# Antibody Fv against a Haloprofundus cupin

The target's only tryptophan sits in a strand at the binding site, on a surface where small hydrophobic residues mix with many aspartates and glutamates. The target is a cupin domain-containing protein from Haloprofundus, possibly a single domain of it. All structures and effects on binding described here were computed by prediction, and none was measured.

Target sequence: MYSRINLADVDAHEADVADAHVKPVGYHLRPAQMRPNVWTFERGESTPSHYQEQQEELYAVLDGRFEFRIEDETLELVPDDYVVVEPQARRRLTAVESGTVLVVGAPNVKDDGVVLDEE

Starting Fv, heavy and light variable domains: VH: QVQLVQSGAEVKETGESLNISCKVSGNSSNHYDISWVRQMPGNGLEWMGRIHLRDSNTNYRPSFQGHVTISADKSTSTAYLQWRSLKASDTAMYYCARKDRRFSDFIGGNLGFDIWGQGTMVTVSS VL: EIVMTQSPLTLPVTPGAPASISCRSSQSFRRKRRSRRKDWYLQKPGQSPQLLIYLVSKRFSGVPDRFSGSGSGTDFTLKISRVEAEDVGVYYCMQSTGLSDFGQGTRLEIK

Predicted complex (target, then binder):
């Protein structure tokens, strides 16, 4: 069996703890083992610095251009870049140009993100 | 049910030391902050500082830094507020409060101070 | 440190009437998430504070729907559609970007 949704049919919602909108594809797809979401950013918008306790996360840039700080390293990401971030690694994603990122976390664990105390 | 249970009321004199406690009871993770909040008689609420229980990272309002110490014992899930030398102006009600740092998919999370202790009254005579 | 200024400081209300409390922060933030870290708390007589509203407008679990929050930038409002006797107490707004800063409080009284 399978589930399917087109991103054009998914409404964006304002994120609570990040400057971004989220299209909760995982809510529509209901996968058992993963948590997929698509984030949209306007230029200059960013996540907080944060980490995931147990989840490994795949980041895939669909559109735009991003700066991705992971621990002491900073990456520039463009469409079709893929990055896997291990649990516990501190990260912050910032849109240099407005864009869209697919993020898939696994395993499917709720309340796994932890915001770091920052300005 | 997670609860914050504070130590009992204290009557002290200026210059004495004091340590009051805030124990987290119930089944809870350690991905949260415990903040201390002062309420002087007849006045409003004043945030003093916080400690993250997992890593003991602390932050203070500058006016309290050096006057109080915030600490925690992870093995007992207890946070502490300590004075080396009390002042008469330390007479107040002291609350501890929890803020959960966890979120899912950047939706939800950050609930504010969702759980508060019952308060500890501290009276300091000169 | 951010100064949070509440208005009014004392609010006498007839039971059943609406109430509105304003809160203004001394700074605005370029990042939207920082501007949205605004909470409202109620301290009933003789009790510890309790969370009513977080993230500007989100009602905490168990809080009646007669309470609502709104605002943007530096200006935030708590509204009570119909005040009940149990709503008596002091209301505080708070911001938590960096430090946590409470407003001076608004005492809601039944007249």

Numbering runs sequentially along each chain and follows no antibody scheme. In the starting model, CDR-H3 ran along the target's G113–V115 strand, with heavy F106 against target W39. The strongly basic CDR-L1 faced the target's acidic E14–D19 loop. Each variant was built on the best design so far and compared with it.

## The basic residues of CDR-H3 and CDR-L1

Heavy R102H + light R36H seemed to leave predicted affinity intact. Heavy R102 had rested against target D111, and the histidine kept that contact while reaching V114 and hydrogen bonding to E53. Light R36 had formed a salt bridge with target E14 and hydrogen bonds to the backbone of A15, D16 and A18, whereas the shorter histidine made no lasting contact. A gain on one chain may have offset a loss on the other, but the two were not separated. Neither was kept.

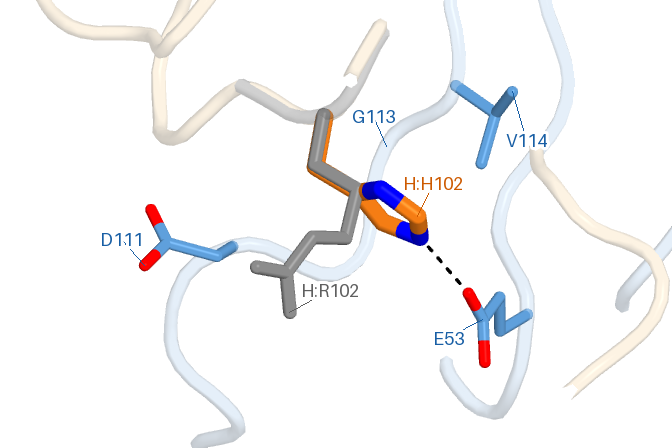
Heavy R102H beside target E53, D111, G113 and V114, with the old side chain in gray, the new one in orange and target residues in blue. In every panel, a dashed line is a polar contact in that particular model; only those that persist from model to model count as bonds in the text.

Light K32R + R33Y would, on this prediction, make binding stronger. Light R32 retained the lysine's salt bridge to target E45 and backbone hydrogen bond to D19, and added a salt bridge to E14. Light R33 had paired with target D19 but also lay near the like charge of R92. The tyrosine gave up that salt bridge, hydrogen bonded to R92 and E118, and extended the packing from A18, D19 and P48 to V17, T47 and E118. A neutral ring with a hydroxyl plausibly suited this mix of nonpolar surface and opposing charges. The pair became the best design so far.

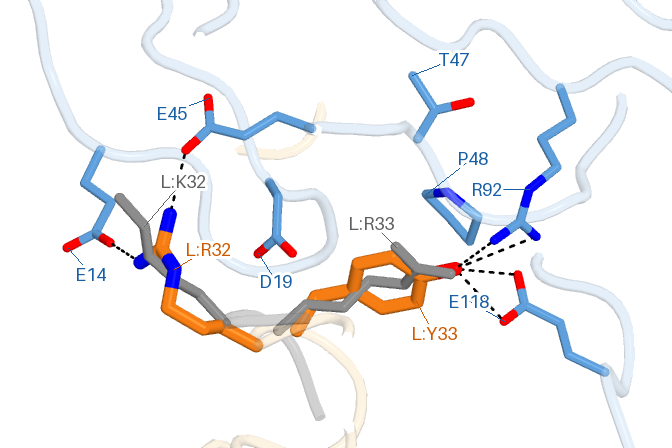
Light K32R + R33Y with target E14, D19, E45, T47, P48, R92 and E118.

## The tip of CDR-H3

Heavy I107L produced no clear change in predicted binding. Isoleucine and leucine both lay against target V22, so this hydrophobic contact appeared indifferent to where the side chain branched. Isoleucine stayed.

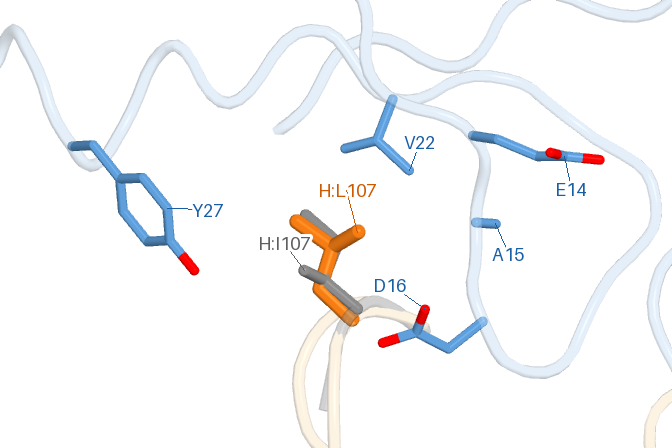
Heavy I107L with target E14, A15, D16, V22 and Y27.

## CDR-L1 at the acidic loop

For light Y33D, predicted binding to the target was lower. The aspartate still touched target V17 and A18, but lost the ring's packing on D19, T47 and P48 and the hydrogen bonds to D19, R92 and E118. It also put a negative charge near E118, and neighbouring light R32 lost its backbone hydrogen bond to D19. Reduced bulk and charge repulsion probably both contributed, and the tyrosine was retained.

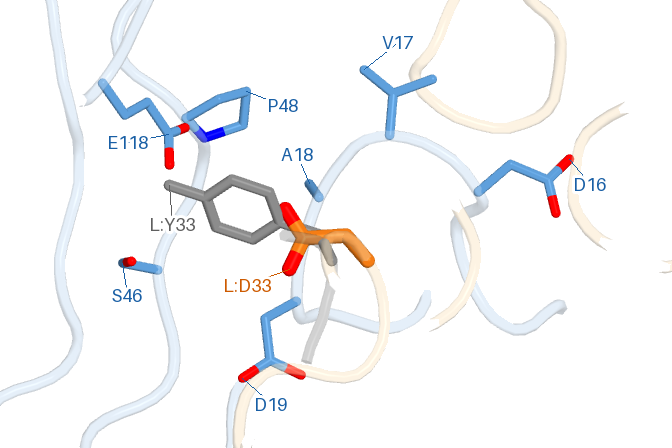
Light Y33D with target D16, V17, A18, D19, S46, P48 and E118.

For the light R32K variant, modelled binding probably persisted unchanged. Returning to lysine removed the salt bridge to target E14 but preserved the contacts with E45 and D19. Either basic residue evidently served, which points to R33Y as the main source of the earlier pair's gain. The design kept R32.

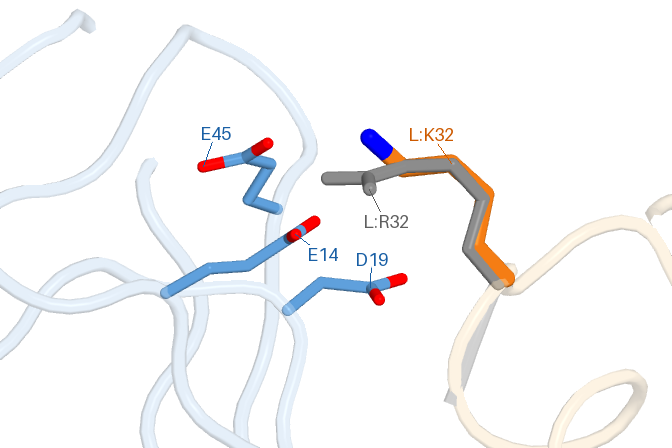
Light R32K with target E14, D19 and E45.

## CDR-H3 against the target strand

Relative to the best design so far, heavy F103H was predicted to disfavor complex formation. The phenylalanine had nestled among target V17, H50, G113, V114 and V115, with its backbone bonded to D112 and G113. Histidine preserved all of this except the contact with H50. A smaller, more polar ring was presumably a poorer match for these valine-rich surroundings, and it was dropped.

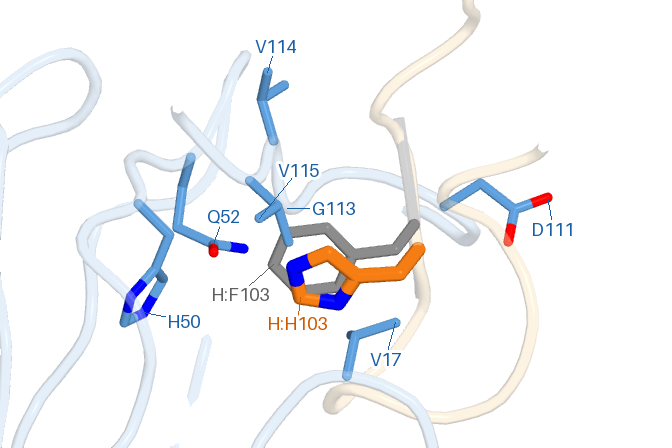
Heavy F103H with target V17, H50, Q52, D111, G113, V114 and V115.

## CDR-L1 between the acidic loop and the C-terminus

Light R34Q seemed to enhance predicted affinity. The arginine had only grazed target E118 and E119, while glutamine settled against E118 and hydrogen bonded to it. Light R37 also gained a salt bridge to E118. In a loop already crowded with positive charge, a shorter neutral side chain may have been easier to place. The substitution was carried forward.

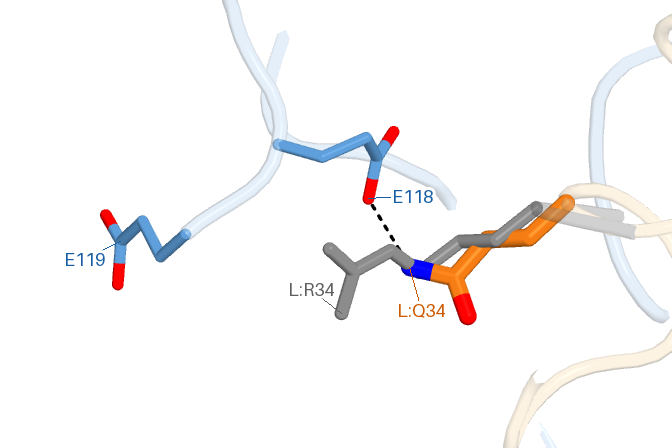
Light R34Q with target E118 and E119.

Light Y33V would make binding weaker, according to the prediction. Valine held on to target V17, A18 and D19, including the backbone hydrogen bond, but no longer reached T47, P48, R92 or E118. Light Q34 lost its hydrogen bond to E118 as well. Because valine is uncharged, this suggested that the tyrosine's reach and hydroxyl mattered, beyond simply avoiding repulsion. Y33 stayed.

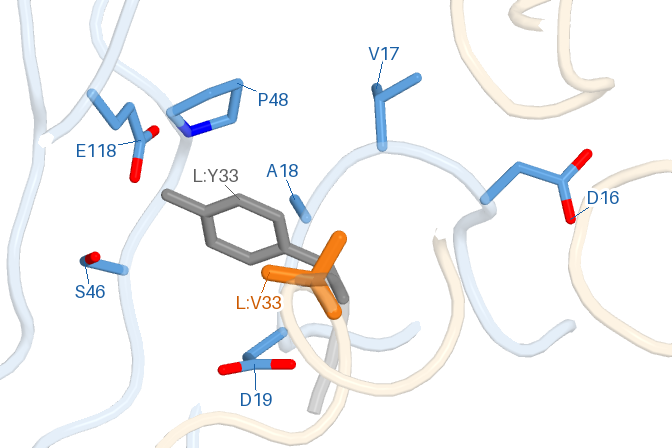
Light Y33V with target D16, V17, A18, D19, S46, P48 and E118.

## Along CDR-H3

Heavy G108A registered an increase in predicted binding. Glycine and alanine each only brushed target D16, so the contacts did not explain the result. Alanine restricts the backbone more than glycine does and may have steadied the loop. This variant became the best design so far.

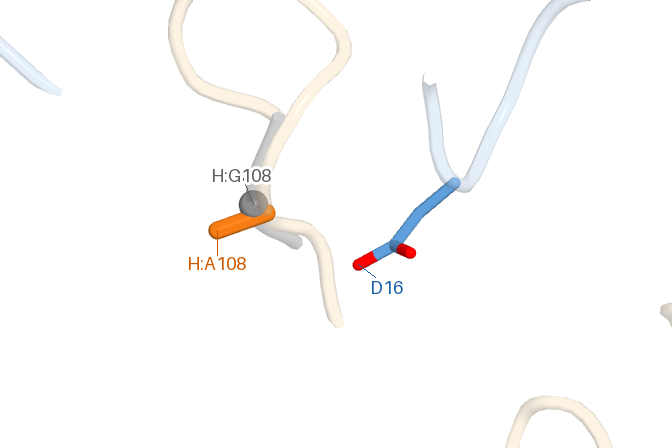
Heavy G108A with target D16.

For heavy R101T + D105G, computed binding was lower. Threonine kept the main-chain pairing with target V115, but lost the arginine's other contacts there and its salt bridge to D117, which heavy K99 picked up. Glycine gave up the aspartate's salt bridge to target R35 and hydrogen bond to N37. Both substitutions removed a complementary charge, and this variant alone could not apportion the cost. Neither was adopted.

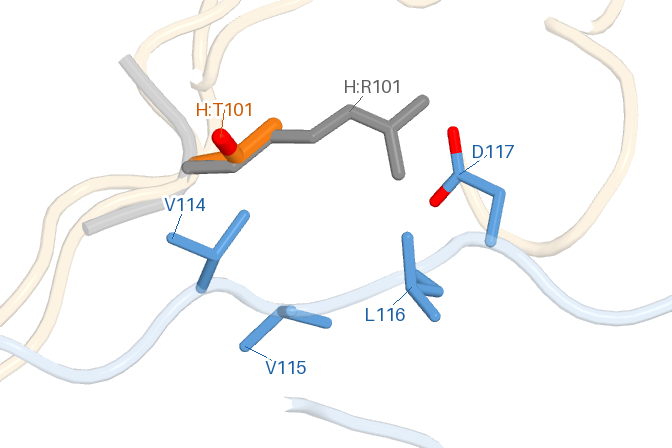
Heavy R101T with target V114, V115, L116 and D117.

## The edge of CDR-L1

For the light R31S variant, modelled binding probably deteriorated. The arginine had hydrogen bonded to the backbone of target G44 and leaned on S46, despite lying near R92. Serine relieved that like-charge pairing and bonded to target D19 instead, but light R32 and Y33 both lost packing on D19, and Y33 also on T47. The long side chain may have helped seat the whole loop, and it was retained.

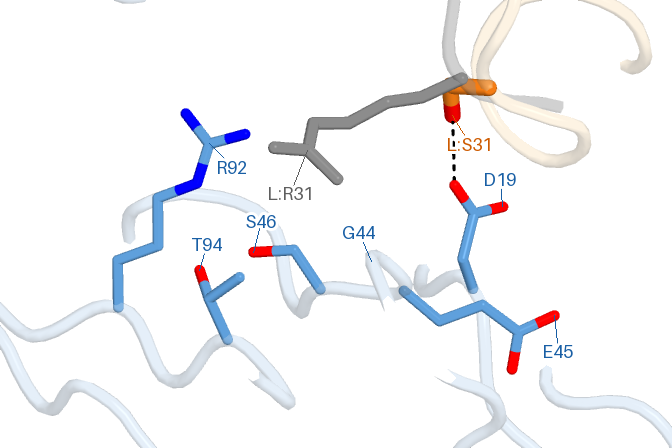
Light R31S with target D19, G44, E45, S46, R92 and T94.

## CDR-H3 around the tryptophan and the aspartates

Compared with the best design so far, heavy D105G alone was expected to disfavor complex formation. Glycine lost the bonds to target R35 and N37 and made only glancing contact with V22, N37 and W39. Next door, heavy F106 shifted from target V17 and A18 toward H13, A15 and V22. The aspartate thus appeared both to match a local positive charge and to position its aromatic neighbour, and its removal could account for the earlier decline alongside R101T. D105 stayed.

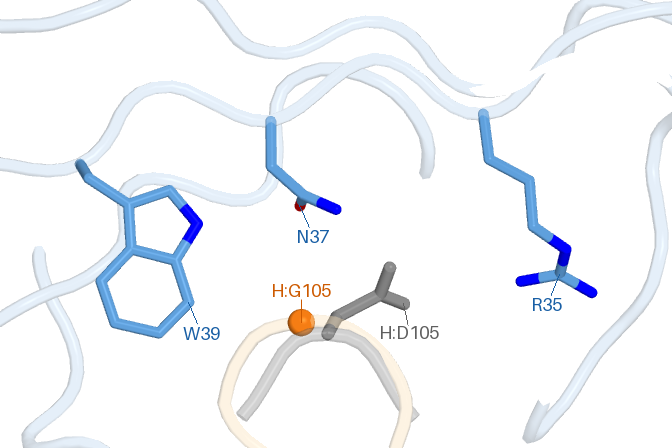
Heavy D105G with target R35, N37 and W39.

Heavy L111R seemed to diminish predicted affinity. The leucine had been in faint contact with target V17 and V115, and the arginine found no stable partner despite the acidic surface. So small a change in contacts explained little, though a long, charged side chain may have unsettled the loop. It was not kept.

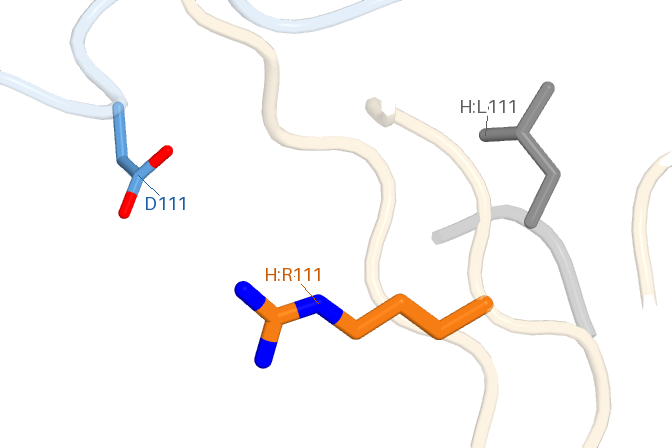
Heavy L111R with target D111, with the old binder laid onto the new pose.

Heavy S104Y would, as modelled, make binding weaker. The serine had hydrogen bonded to the backbone of target D111, whereas tyrosine merely skimmed R35 and D111. Heavy F103 also lost its backbone bond to target D112, and heavy D105 its packing on N37. The ring was probably too bulky for this stretch of loop, and serine remained.

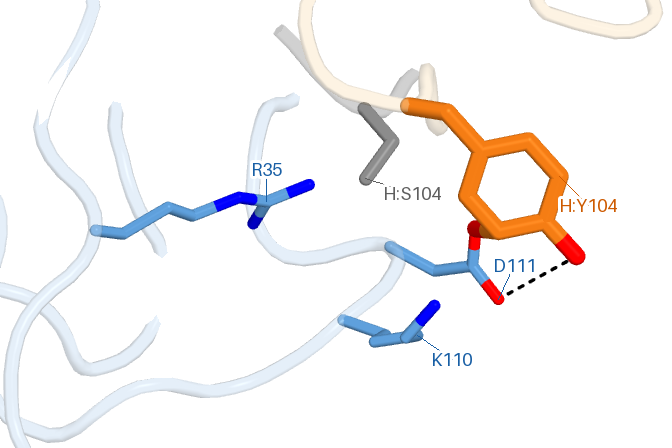
Heavy S104Y with target R35, K110 and D111.

Heavy L111V brought no clear change in computed binding. Valine, like arginine before it, lost the leucine's faint contacts with target V17 and V115. Those contacts therefore looked dispensable, and the arginine's penalty more likely came from its charge or length. Leucine was left in place.

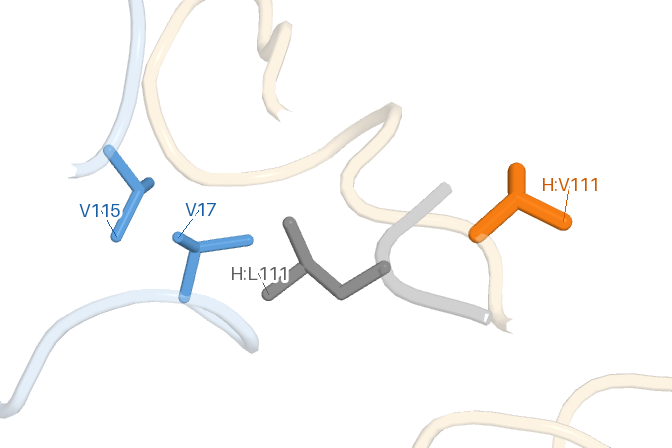
Heavy L111V with target V17 and V115.

## The arginines of CDR-H3 and CDR-L1

For heavy R101T + light R31S, predicted binding was lower. Threonine again kept only the main-chain pairing with target V115. Target D117 lost its salt bridges to heavy R101 and R50, though it gained one from light R37. Serine again traded target G44 and S46 for D19, loosening the packing of light R32 and Y33. Since R31S had been unfavorable by itself, the separate effect of R101T remained unknown. Both arginines stayed.

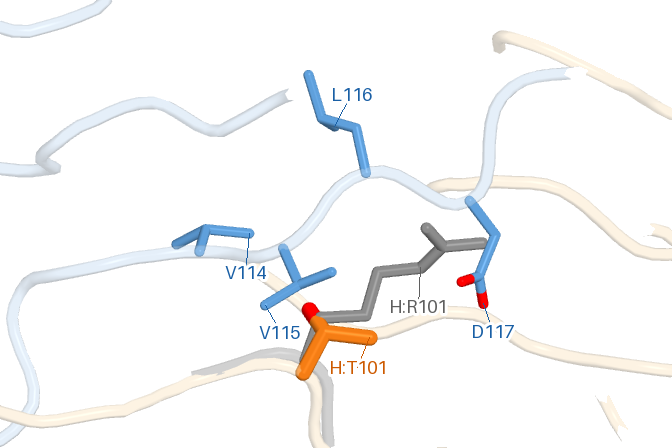
Heavy R101T with target V114, V115, L116 and D117.

## The complex as a whole

The best design overall carried light K32R + R33Y + R34Q and heavy G108A. Its predicted binding was far better than that of the starting Fv, and its interface was modelled with confidence.

Final sequence: VH: QVQLVQSGAEVKETGESLNISCKVSGNSSNHYDISWVRQMPGNGLEWMGRIHLRDSNTNYRPSFQGHVTISADKSTSTAYLQWRSLKASDTAMYYCARKDRRFSDFIAGNLGFDIWGQGTMVTVSS VL: EIVMTQSPLTLPVTPGAPASISCRSSQSFRRRYQSRRKDWYLQKPGQSPQLLIYLVSKRFSGVPDRFSGSGSGTDFTLKISRVEAEDVGVYYCMQSTGLSDFGQGTRLEIK

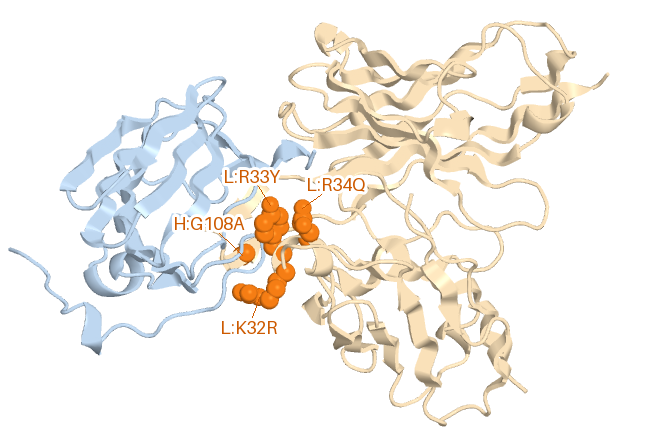
The final complex, with the target in pale blue, the binder in pale orange and side chains that differ from the start as orange spheres.

## What the target wants from a binder

The predictions favored an interface carried by aromatic residues. Heavy F103 supplied a nonpolar ring among target V17, H50 and V115, and light Y33 a large ring with a hydroxyl that reached R92 and E118. Heavy F106 covered target W39 but was never varied.

Around these rings, the models preferred an aspartate at heavy 105 facing target R35, a small hydrogen-bonding residue at heavy 104, arginine at light 31, glutamine at light 34 and alanine over glycine at heavy 108. Light 32 accepted either lysine or arginine, heavy 107 isoleucine or leucine, and heavy 111 leucine or valine. Heavy R101 paired with target D117 and is prudent to keep, although it was never changed alone.

The predictions argued against a small or acidic residue at light 33, a polar ring at heavy 103, bulk at heavy 104, and stripping the side chains at heavy 105 or light 31. Positive charge was not a general advantage on this acidic target: arginine was disfavored at heavy 111, and neutral residues did better at light 33 and 34.